Biochemist: The target is the DNA recombination and repair protein Rad51-like C-terminal domain-containing protein from Ogataea.

Target sequence: MGTTLLSLLEPKQPRRTRIESVDAVVDFTPGKLYDIACVPGTTAQWDILFGLLDHNTQSAVISAHSHIPWQNFNGDRNNVDLYRVDTLTRLIFLVQNLDFRQYKLVIIDDFHSLYQFALTNLRDKRRGEKQHYKRDANGHRKEQQSPTRKLQLVIQNLLLFLSNECQKHDVIVITTGKMVNMSQRFFSKSQPASSQEEEEDTSVLQQIMVPILPLNGPWSGQYAKRLVLYRDWVKNGSQAGLDKSLTIVDYIQLMEKGQMRVCPQFLCITSGNGERTFQSGWWGYNLK

Starting minibinder: MAYFYTSEERRAIEDRLRSMIRAYARGDGSVTLQSLLEQFIRLYDALLFADDVDDADAEMREAFDVLAKLDPSAKPVVDELKKYLR

In silico complex, binder last:
């Protein structure tokens, strides 16, 4: 009988990463679900995750294909149960049979790649096989559901299950993944209805980085916060991020003066009531 | 109409699982628990992504209930497998 009515009214204590800028913004709270997406080529998420794992409590790490840099973990590996899964279906089977009661933290590493792998397999199988069409009572071809819609439902159900389990057992659950480049065309506004001849196309094609698991998916309400991790230049002695008004010449001059360095940065995204808020920070560590 | 699997593929997976359940129930060692669970997961995968299935766990339970009624000797194995479903 460790639980009383009074203890249920007490605030749940956040788990600290021991990274001051992250701890000031992200309160990794028991009973909540989180996501961390990283740009490729960095292991900066493990600075956060190893801080969370180093708490003398039992944790589960479920990993797909990624290498976990355990050489950087200063905690007790005996407190970590490591699982490997190679498909989204095996992940679903595993977590439905996992005893969450024994854990304070569950990390689903490389989750976005399991989503991406499932999506790719769906698209490849559809292209390689003839479709079988159902016909309605009139003999007309019935429209089939998109592979993307079914996968979105599977992910939505999985994340709802995880959210419920973490709430039930006061467990922190964290999924991780990667960012990818996406080409996005931006268009000029202010073209009223015109009686004139053809207007010039002013659209610009730009590359943007987005998480593999989309920010605007039907699962957005299940995440308490989603973090996007990237590396960017930081002026020595300044706050996070660079001044976007700087030219390439300005950057070169600052680098030549030794006044800039590359650091891990994060953008923390909180969604609620149809609105998003953003908080950011950075931390210094040895470059990998 | 299975979007990832044809109806024929799904039936073959299910038929193989039923055969393996019966063999495991006989207790002659021809089917291991691990191989049985692997085939279980294959059927679960096929149902999870089937267009005509809203709830893969419910479909598996129904299929197992039918098997147990048709072949009472399979019931202990079916009951054990159902513990893996929500």
């Amino acid at each position: 009988m460790g639980t009383t009515l009074l203890s249920l009214l007490e605030p749940k204590q956040p788990r600290r990463t021991r990274i001051e800028s992250v701890d000031a913004v992200v309160d990794f709270t028991p009973g909540k679900l989180y996501d961390i997406a990283c740009v490729p080529g960095t292991t900066a998420q493990w600075d956060i995750l190893f801080g969370l794992l180093d708490h003398n409590t039992q944790s589960a790490v479920i990993s797909a294909h990624s290498h976990i840099p355990w050489q950087n973990f200063n905690g007790d590996r005996n407190n970590v149960d490591l699982y490997r899964v190679d498909t989204l279906t095996r992940l679903i089977f595993l977590v439905q049979n996992l005893d969450f009661r024994q854990y304070k933290l569950v990390i689903i590493d490389d989750f976005h790649s399991l989503y991406q792998f499932a999506l790719t397999n769906l698209r490849d199988k559809r292209r390689g096989e003839k479709q079988h069409y159902k016909r309605d009572a009139n003999g007309h071809r019935k429209e089939q559901q998109s592979p993307t819609r079914k996968l979105q439902l599977v992910i939505q159900n999985l994340l709802l299950f995880l959210s419920n389990e973490c709430q039930k057992h006061d467990v922190i659950v964290i999924t991780t993944g990667k960012m990818v480049n996406m080409s996005q065309r931006f268009f000029s506004k202010s073209q009223p209805a015109s009686s004139q001849e053809e207007e010039e196309d002013t659209s610009v094609l730009q590359q943007i980085m987005v998480p593999i698991l989309p920010l605007n998916g039907p699962w957005s309400g299940q995440y308490a916060k989603r973090l996007v991790l990237y590396r960017d230049w930081v002026k020595n002695g300044s706050q996070a991020g660079l001044d976007k008004s700087l030219t390439i010449v300005d950057y070169i001059q600052l680098m030549e003066k030794g006044q800039m360095r590359v650091c891990p940065q994060f953008l923390c995204i909180t969604s609620g009531n149809g609105e998003r808020t953003f908080q950011s920070g950075w931390w210094g560590y040895n470059l990998k | 109409m299975a979007y990832f699997y044809t109806s024929e593929e799904r039936r073959a997976i299910e038929d193989r699982l039923r055969s393996m359940i019966r063999a495991y129930a006989r207790g002659d060692g021809s089917v291991t628990l691990q191989s049985l669970l692997e085939q279980f997961i294959r059927l679960y995968d096929a149902l999870l992504f089937a267009d005509d299935v809203d709830d893969a766990d419910a479909e598996m339970r129904e299929a197992f209930d039918v098997l147990a009624k048709l072949d009472p000797s399979a019931k202990p194995v079916v009951d054990e497998l159902k513990k893996y479903l929500r």

Structural biologist: All structures and binding effects here are predicted by computation, not measured at the bench.

Biochemist: What happens with the binder substitutions F to D at position 4 and F to W at position 49?

Structural biologist: This mutant is predicted to bind better and becomes the baseline. On helix 2, W49 keeps phenylalanine's contacts with target L151 and V154, reaches L88, A118 and L122, and hydrogen-bonds to T89. Loop residue 4 loses target L122 but stays against K125. The larger indole plausibly fills the hydrophobic patch better, though neither substitution is tested alone.

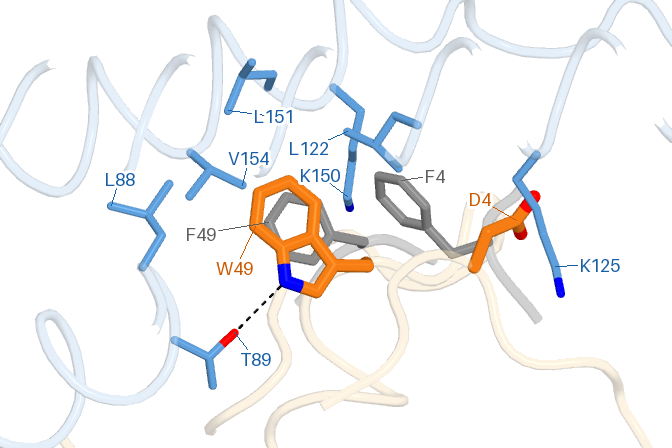
F to W at 49 and F to D at 4 near target L88, T89, L122 and K125, with old side chains gray, new ones orange and target residues blue. Throughout, dashed lines are the polar contacts of just the one model drawn; the text counts only contacts that most of the models share.

Biochemist: How about M to S at position 1 with I to Y at position 41?

Structural biologist: It is inferior by the score, so the baseline stays. Binder M1 rests on target T87, whereas serine only grazes N121. On helix 2, I41 lies against target R90 and F93; tyrosine leaves F93, touches T89 and hydrogen-bonds to T87. Binder E38 also loses its salt bridge to target R90, and these losses may outweigh the gains.

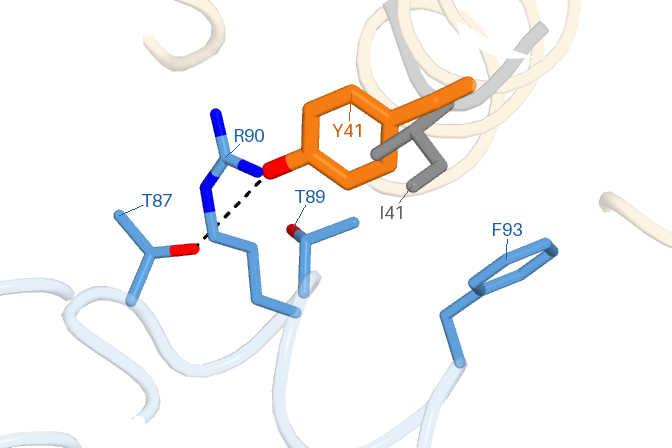
I to Y at 41, beside target T87, T89, R90 and F93.

Biochemist: And Y to T at position 3 with W to L at position 49?

Structural biologist: That mutant is far less likely to bind, by the model, and has no reliable placement. In the baseline, loop residue Y3 covers target F117, A118, N121 and L122, adjoining the surface under binder W49. Shrinking both aromatics probably leaves much of that patch uncovered.

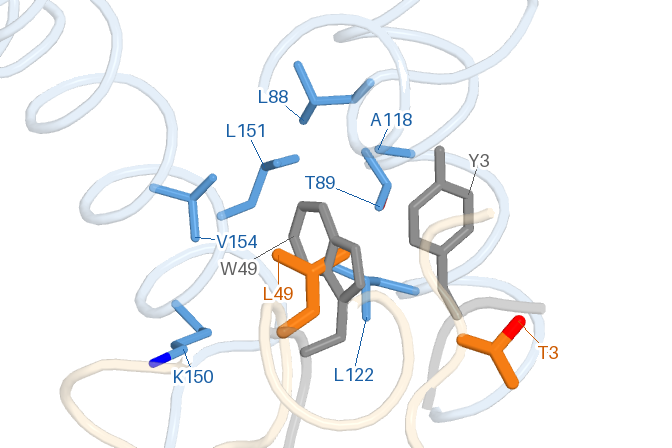
W to L at 49 and Y to T at 3, with target L88, A118, L122 and V154.

Biochemist: What comes of I to D at position 41 and D to Y at position 45?

Structural biologist: The pair is computed to be strongly unfavorable, and its binding geometry is uncertain. Aspartate would put a charge beside target F93. One turn along helix 2, D45 hydrogen-bonds to target T89, where a bulky tyrosine may not fit.

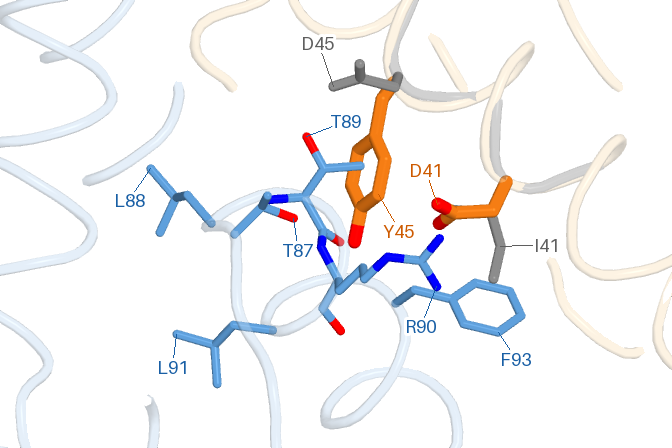
D to Y at 45 and I to D at 41, overlaid on the baseline pose near target T89, R90 and F93.

Biochemist: Take L to M at position 48 with Y to D at position 84.

Structural biologist: Predicted binding is much worse, with no trustworthy arrangement. On helix 2, L48 touches target T89 and V154, while Y84 on helix 4 lies against target F93 and N97. Trading that ring for a small charged group could be costly, as could methionine's flexibility.

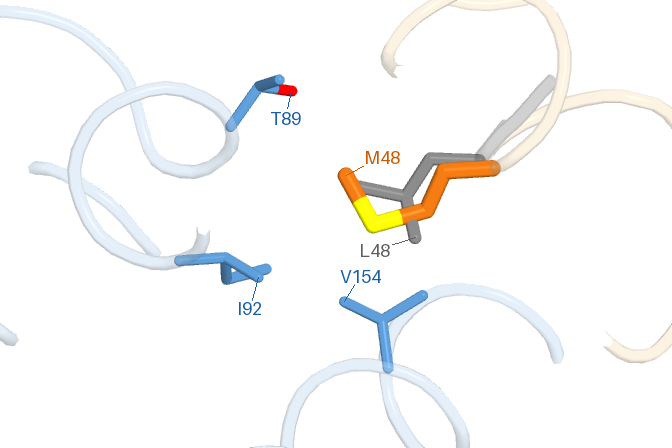
L to M at 48, near target T89, I92 and V154.

Biochemist: What about I to E at position 41 and D to E at position 51?

Structural biologist: By the score, this mutant is far inferior. Binder E41 forms a salt bridge with target R90, but isoleucine's contact with F93 disappears, as does binder E38's bridge to R90. It seems to exchange one ion pair for another while giving up hydrophobic packing. Loop residue 51 only brushes the target in either form.

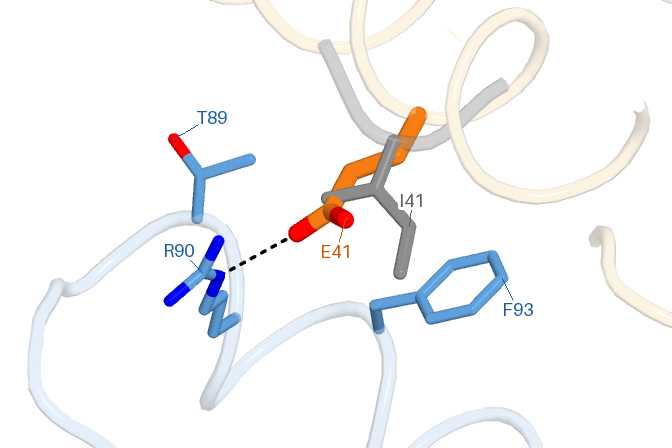
I to E at 41, with target T89, R90 and F93.

Biochemist: And E to D at position 38 with Y to F at position 44?

Structural biologist: It is predicted to bind far worse, so the baseline is still the first mutant. Both sites are on helix 2, where E38 pairs with target R90 and Y44 touches target I92. The shorter aspartate might not reach R90, but there is no dependable structure to confirm that.

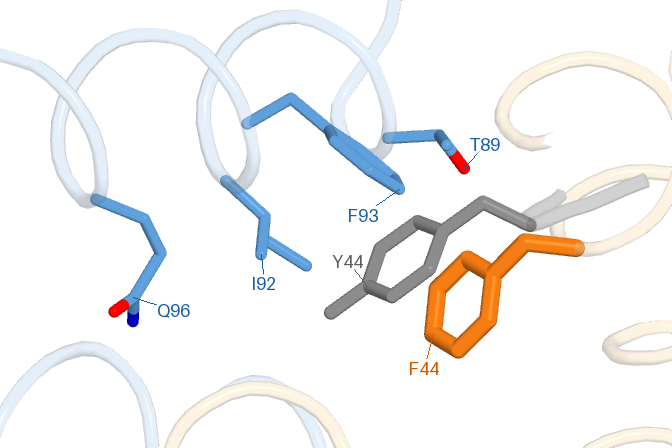
Y to F at 44, among target T89, I92, F93 and Q96.

Biochemist: How do F to M at position 40 and D to N at position 57 fare?

Structural biologist: Together they are computed to be favorable, and both enter the baseline. M40 on helix 2 keeps the contact with target F93. On helix 3, N57 hydrogen-bonds to target Q96, which aspartate hardly reaches. Binder Y44 also gains target T89 and F93, and binder W49 gains target K150. The benefit could come from the amide, which can donate hydrogen bonds, or from closer packing nearby.

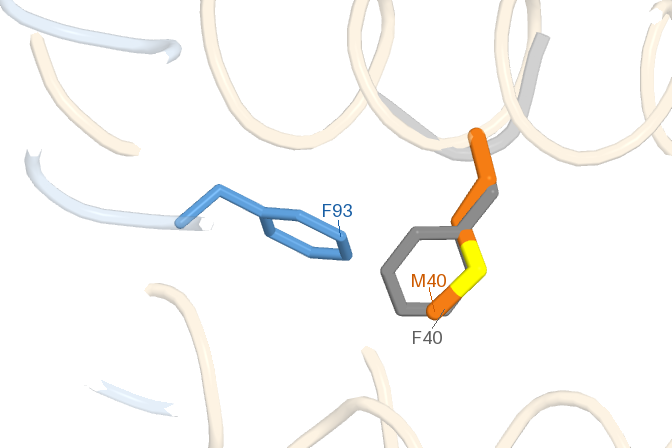
F to M at 40, beside target F93.

Biochemist: What does Y to F at position 44 do alone on this baseline?

Structural biologist: The mutant is more likely to bind, by the model, and becomes the baseline. The ring still meets target T89, I92 and F93, but the hydrogen bond to Q96 goes. No new contact explains the gain; perhaps this largely nonpolar site suits a ring without a hydroxyl. That casts suspicion on E to D at position 38 in the earlier pair, although the background differs.

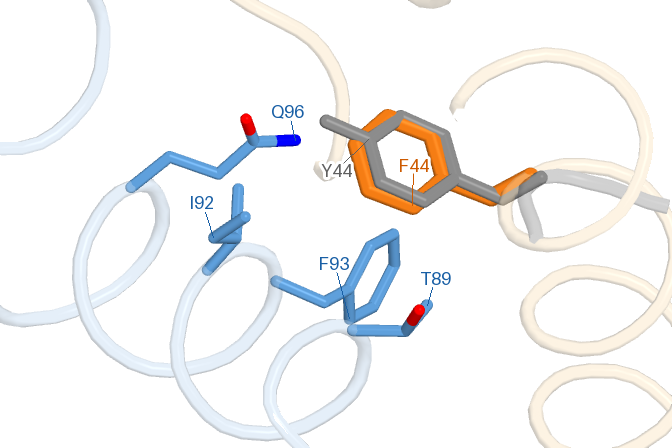
Y to F at 44, with target T89, I92, F93 and Q96.

Biochemist: What about M to H at position 1 and D to L at position 51?

Structural biologist: They are computed to be highly unfavorable, leaving the binder's position unresolved. Binder M1 has no persistent target contact in this baseline, but D51 now forms a salt bridge with target R126. Leucine cannot do that, making it the likelier cause.

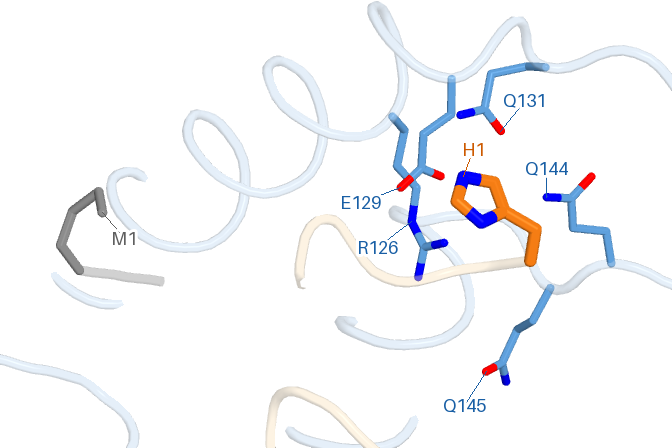
M to H at 1, superposed on the baseline pose with target R126, E129 and Q145.

Biochemist: And D to T at position 45 with N to L at position 57?

Structural biologist: The model makes binding much less likely and offers no convincing complex. Both original residues make hydrogen bonds, D45 to target T89 and N57 to target Q96. Leucine's side chain cannot form one, and threonine may lack the necessary geometry.

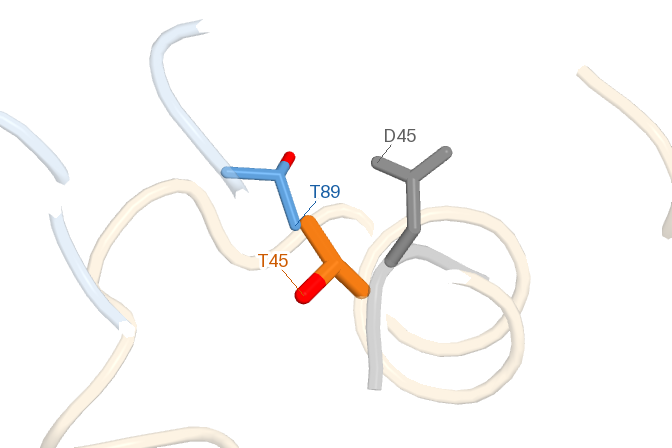
D to T at 45, overlaid on the baseline pose beside target T89.

Biochemist: How does I to F at position 41 compare?

Structural biologist: It is predicted to bind worse, so isoleucine stays. Phenylalanine retains target R90 and F93 and adds T89. However, binder E38 loses its bridge to target R90, and binder Y84 its backbone hydrogen bond to target Q96. The larger ring appears to unsettle contacts elsewhere.

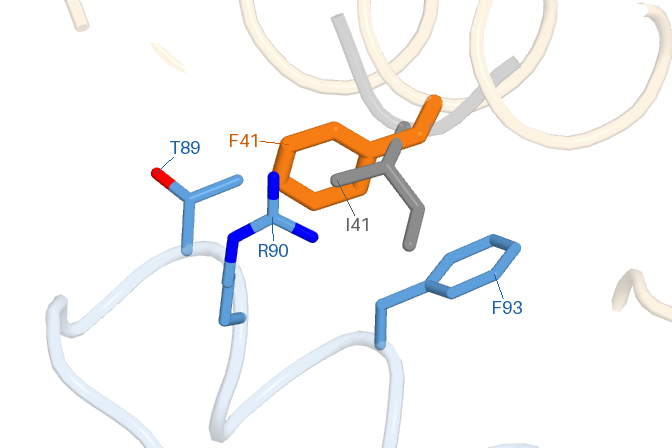
I to F at 41, near target T89, R90 and F93.

Biochemist: What follows from Y to E at position 3 and V to E at position 53?

Structural biologist: The mutant is markedly inferior by the score. Binder residue 3 leaves target F117, A118, N121 and L122 for K125, and loop residue 53 loses its backbone hydrogen bond to target K150. Binder A2 moves onto target A118 and L122, binder D4 trades target K125 for a salt bridge with K134, and binder Y84 loses its bond to target Q96. Alanine is presumably too small to stand in for the ring.

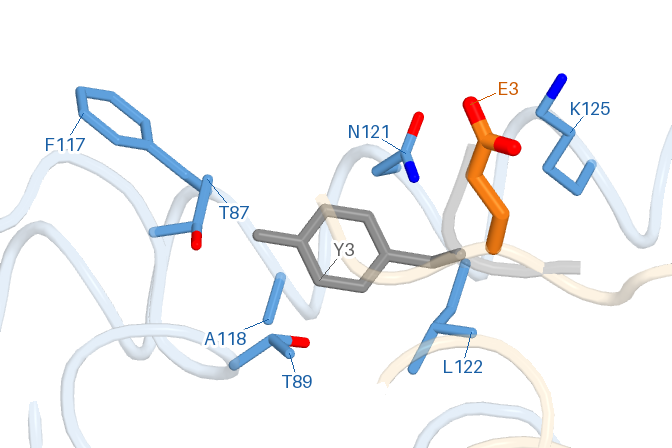
Y to E at 3, with target F117, A118, N121, L122 and K125.

Biochemist: And W to E at position 49 with R to W at position 86?

Structural biologist: Binding is predicted to be far worse, with no credible placement, and the baseline holds. Glutamate would put a charge among the target leucines that W49 covers, probably a heavy penalty. Replacing the binder's terminal R86, which rests on target Q96 and F161, may also contribute.

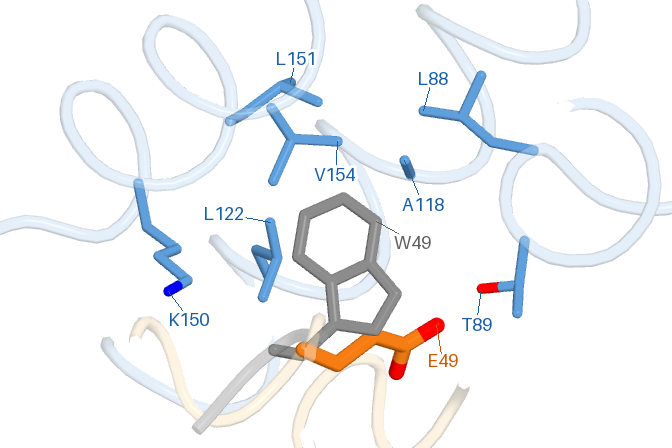
W to E at 49, laid onto the baseline pose among target L88, L122, L151 and V154.

Biochemist: Which design comes out best overall?

Structural biologist: The one with F to D at position 4, F to M at 40, Y to F at 44, F to W at 49 and D to N at 57. It is predicted to bind far better than the start, and its interface is modelled with confidence.

Final sequence: MAYDYTSEERRAIEDRLRSMIRAYARGDGSVTLQSLLEQMIRLFDALLWADDVDDANAEMREAFDVLAKLDPSAKPVVDELKKYLR

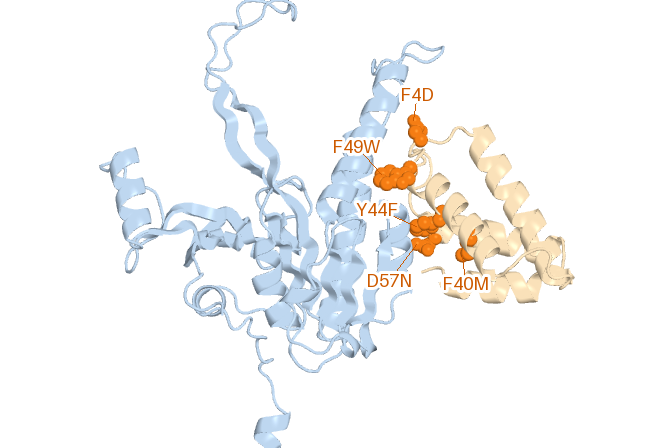
The whole final complex, with the target pale blue, the binder pale orange and side chains that differ from the start as orange spheres.

Biochemist: So what does this target want from a binder?

Structural biologist: The predictions favor hydrophobic coverage, mostly from helix 2. Binder M40, I41 and F44, joined by Y84, gather around target F93. Binder L48 meets target V154, and a large aromatic at 49 spans target L88, L122, L151 and V154. Another aromatic, binder Y3, covers the patch around target F117 and A118.

They also favor polar partners around that core: acidic E38 and D51 for target R90 and R126, D45 for target T89, and an amide at 57 for target Q96. The binder backbone at 48, 50 and 53 hydrogen-bonds to target K150.

They disfavor mutants that put acids in place of the hydrophobic residues at 3, 41, 49 or 84, shrink the aromatics at 3 and 49, or remove those polar partners, though these lessons come from paired substitutions. Aromatic rings at 41 also look best avoided, since both tyrosine and phenylalanine come with the loss of the modelled salt bridge between binder E38 and target R90.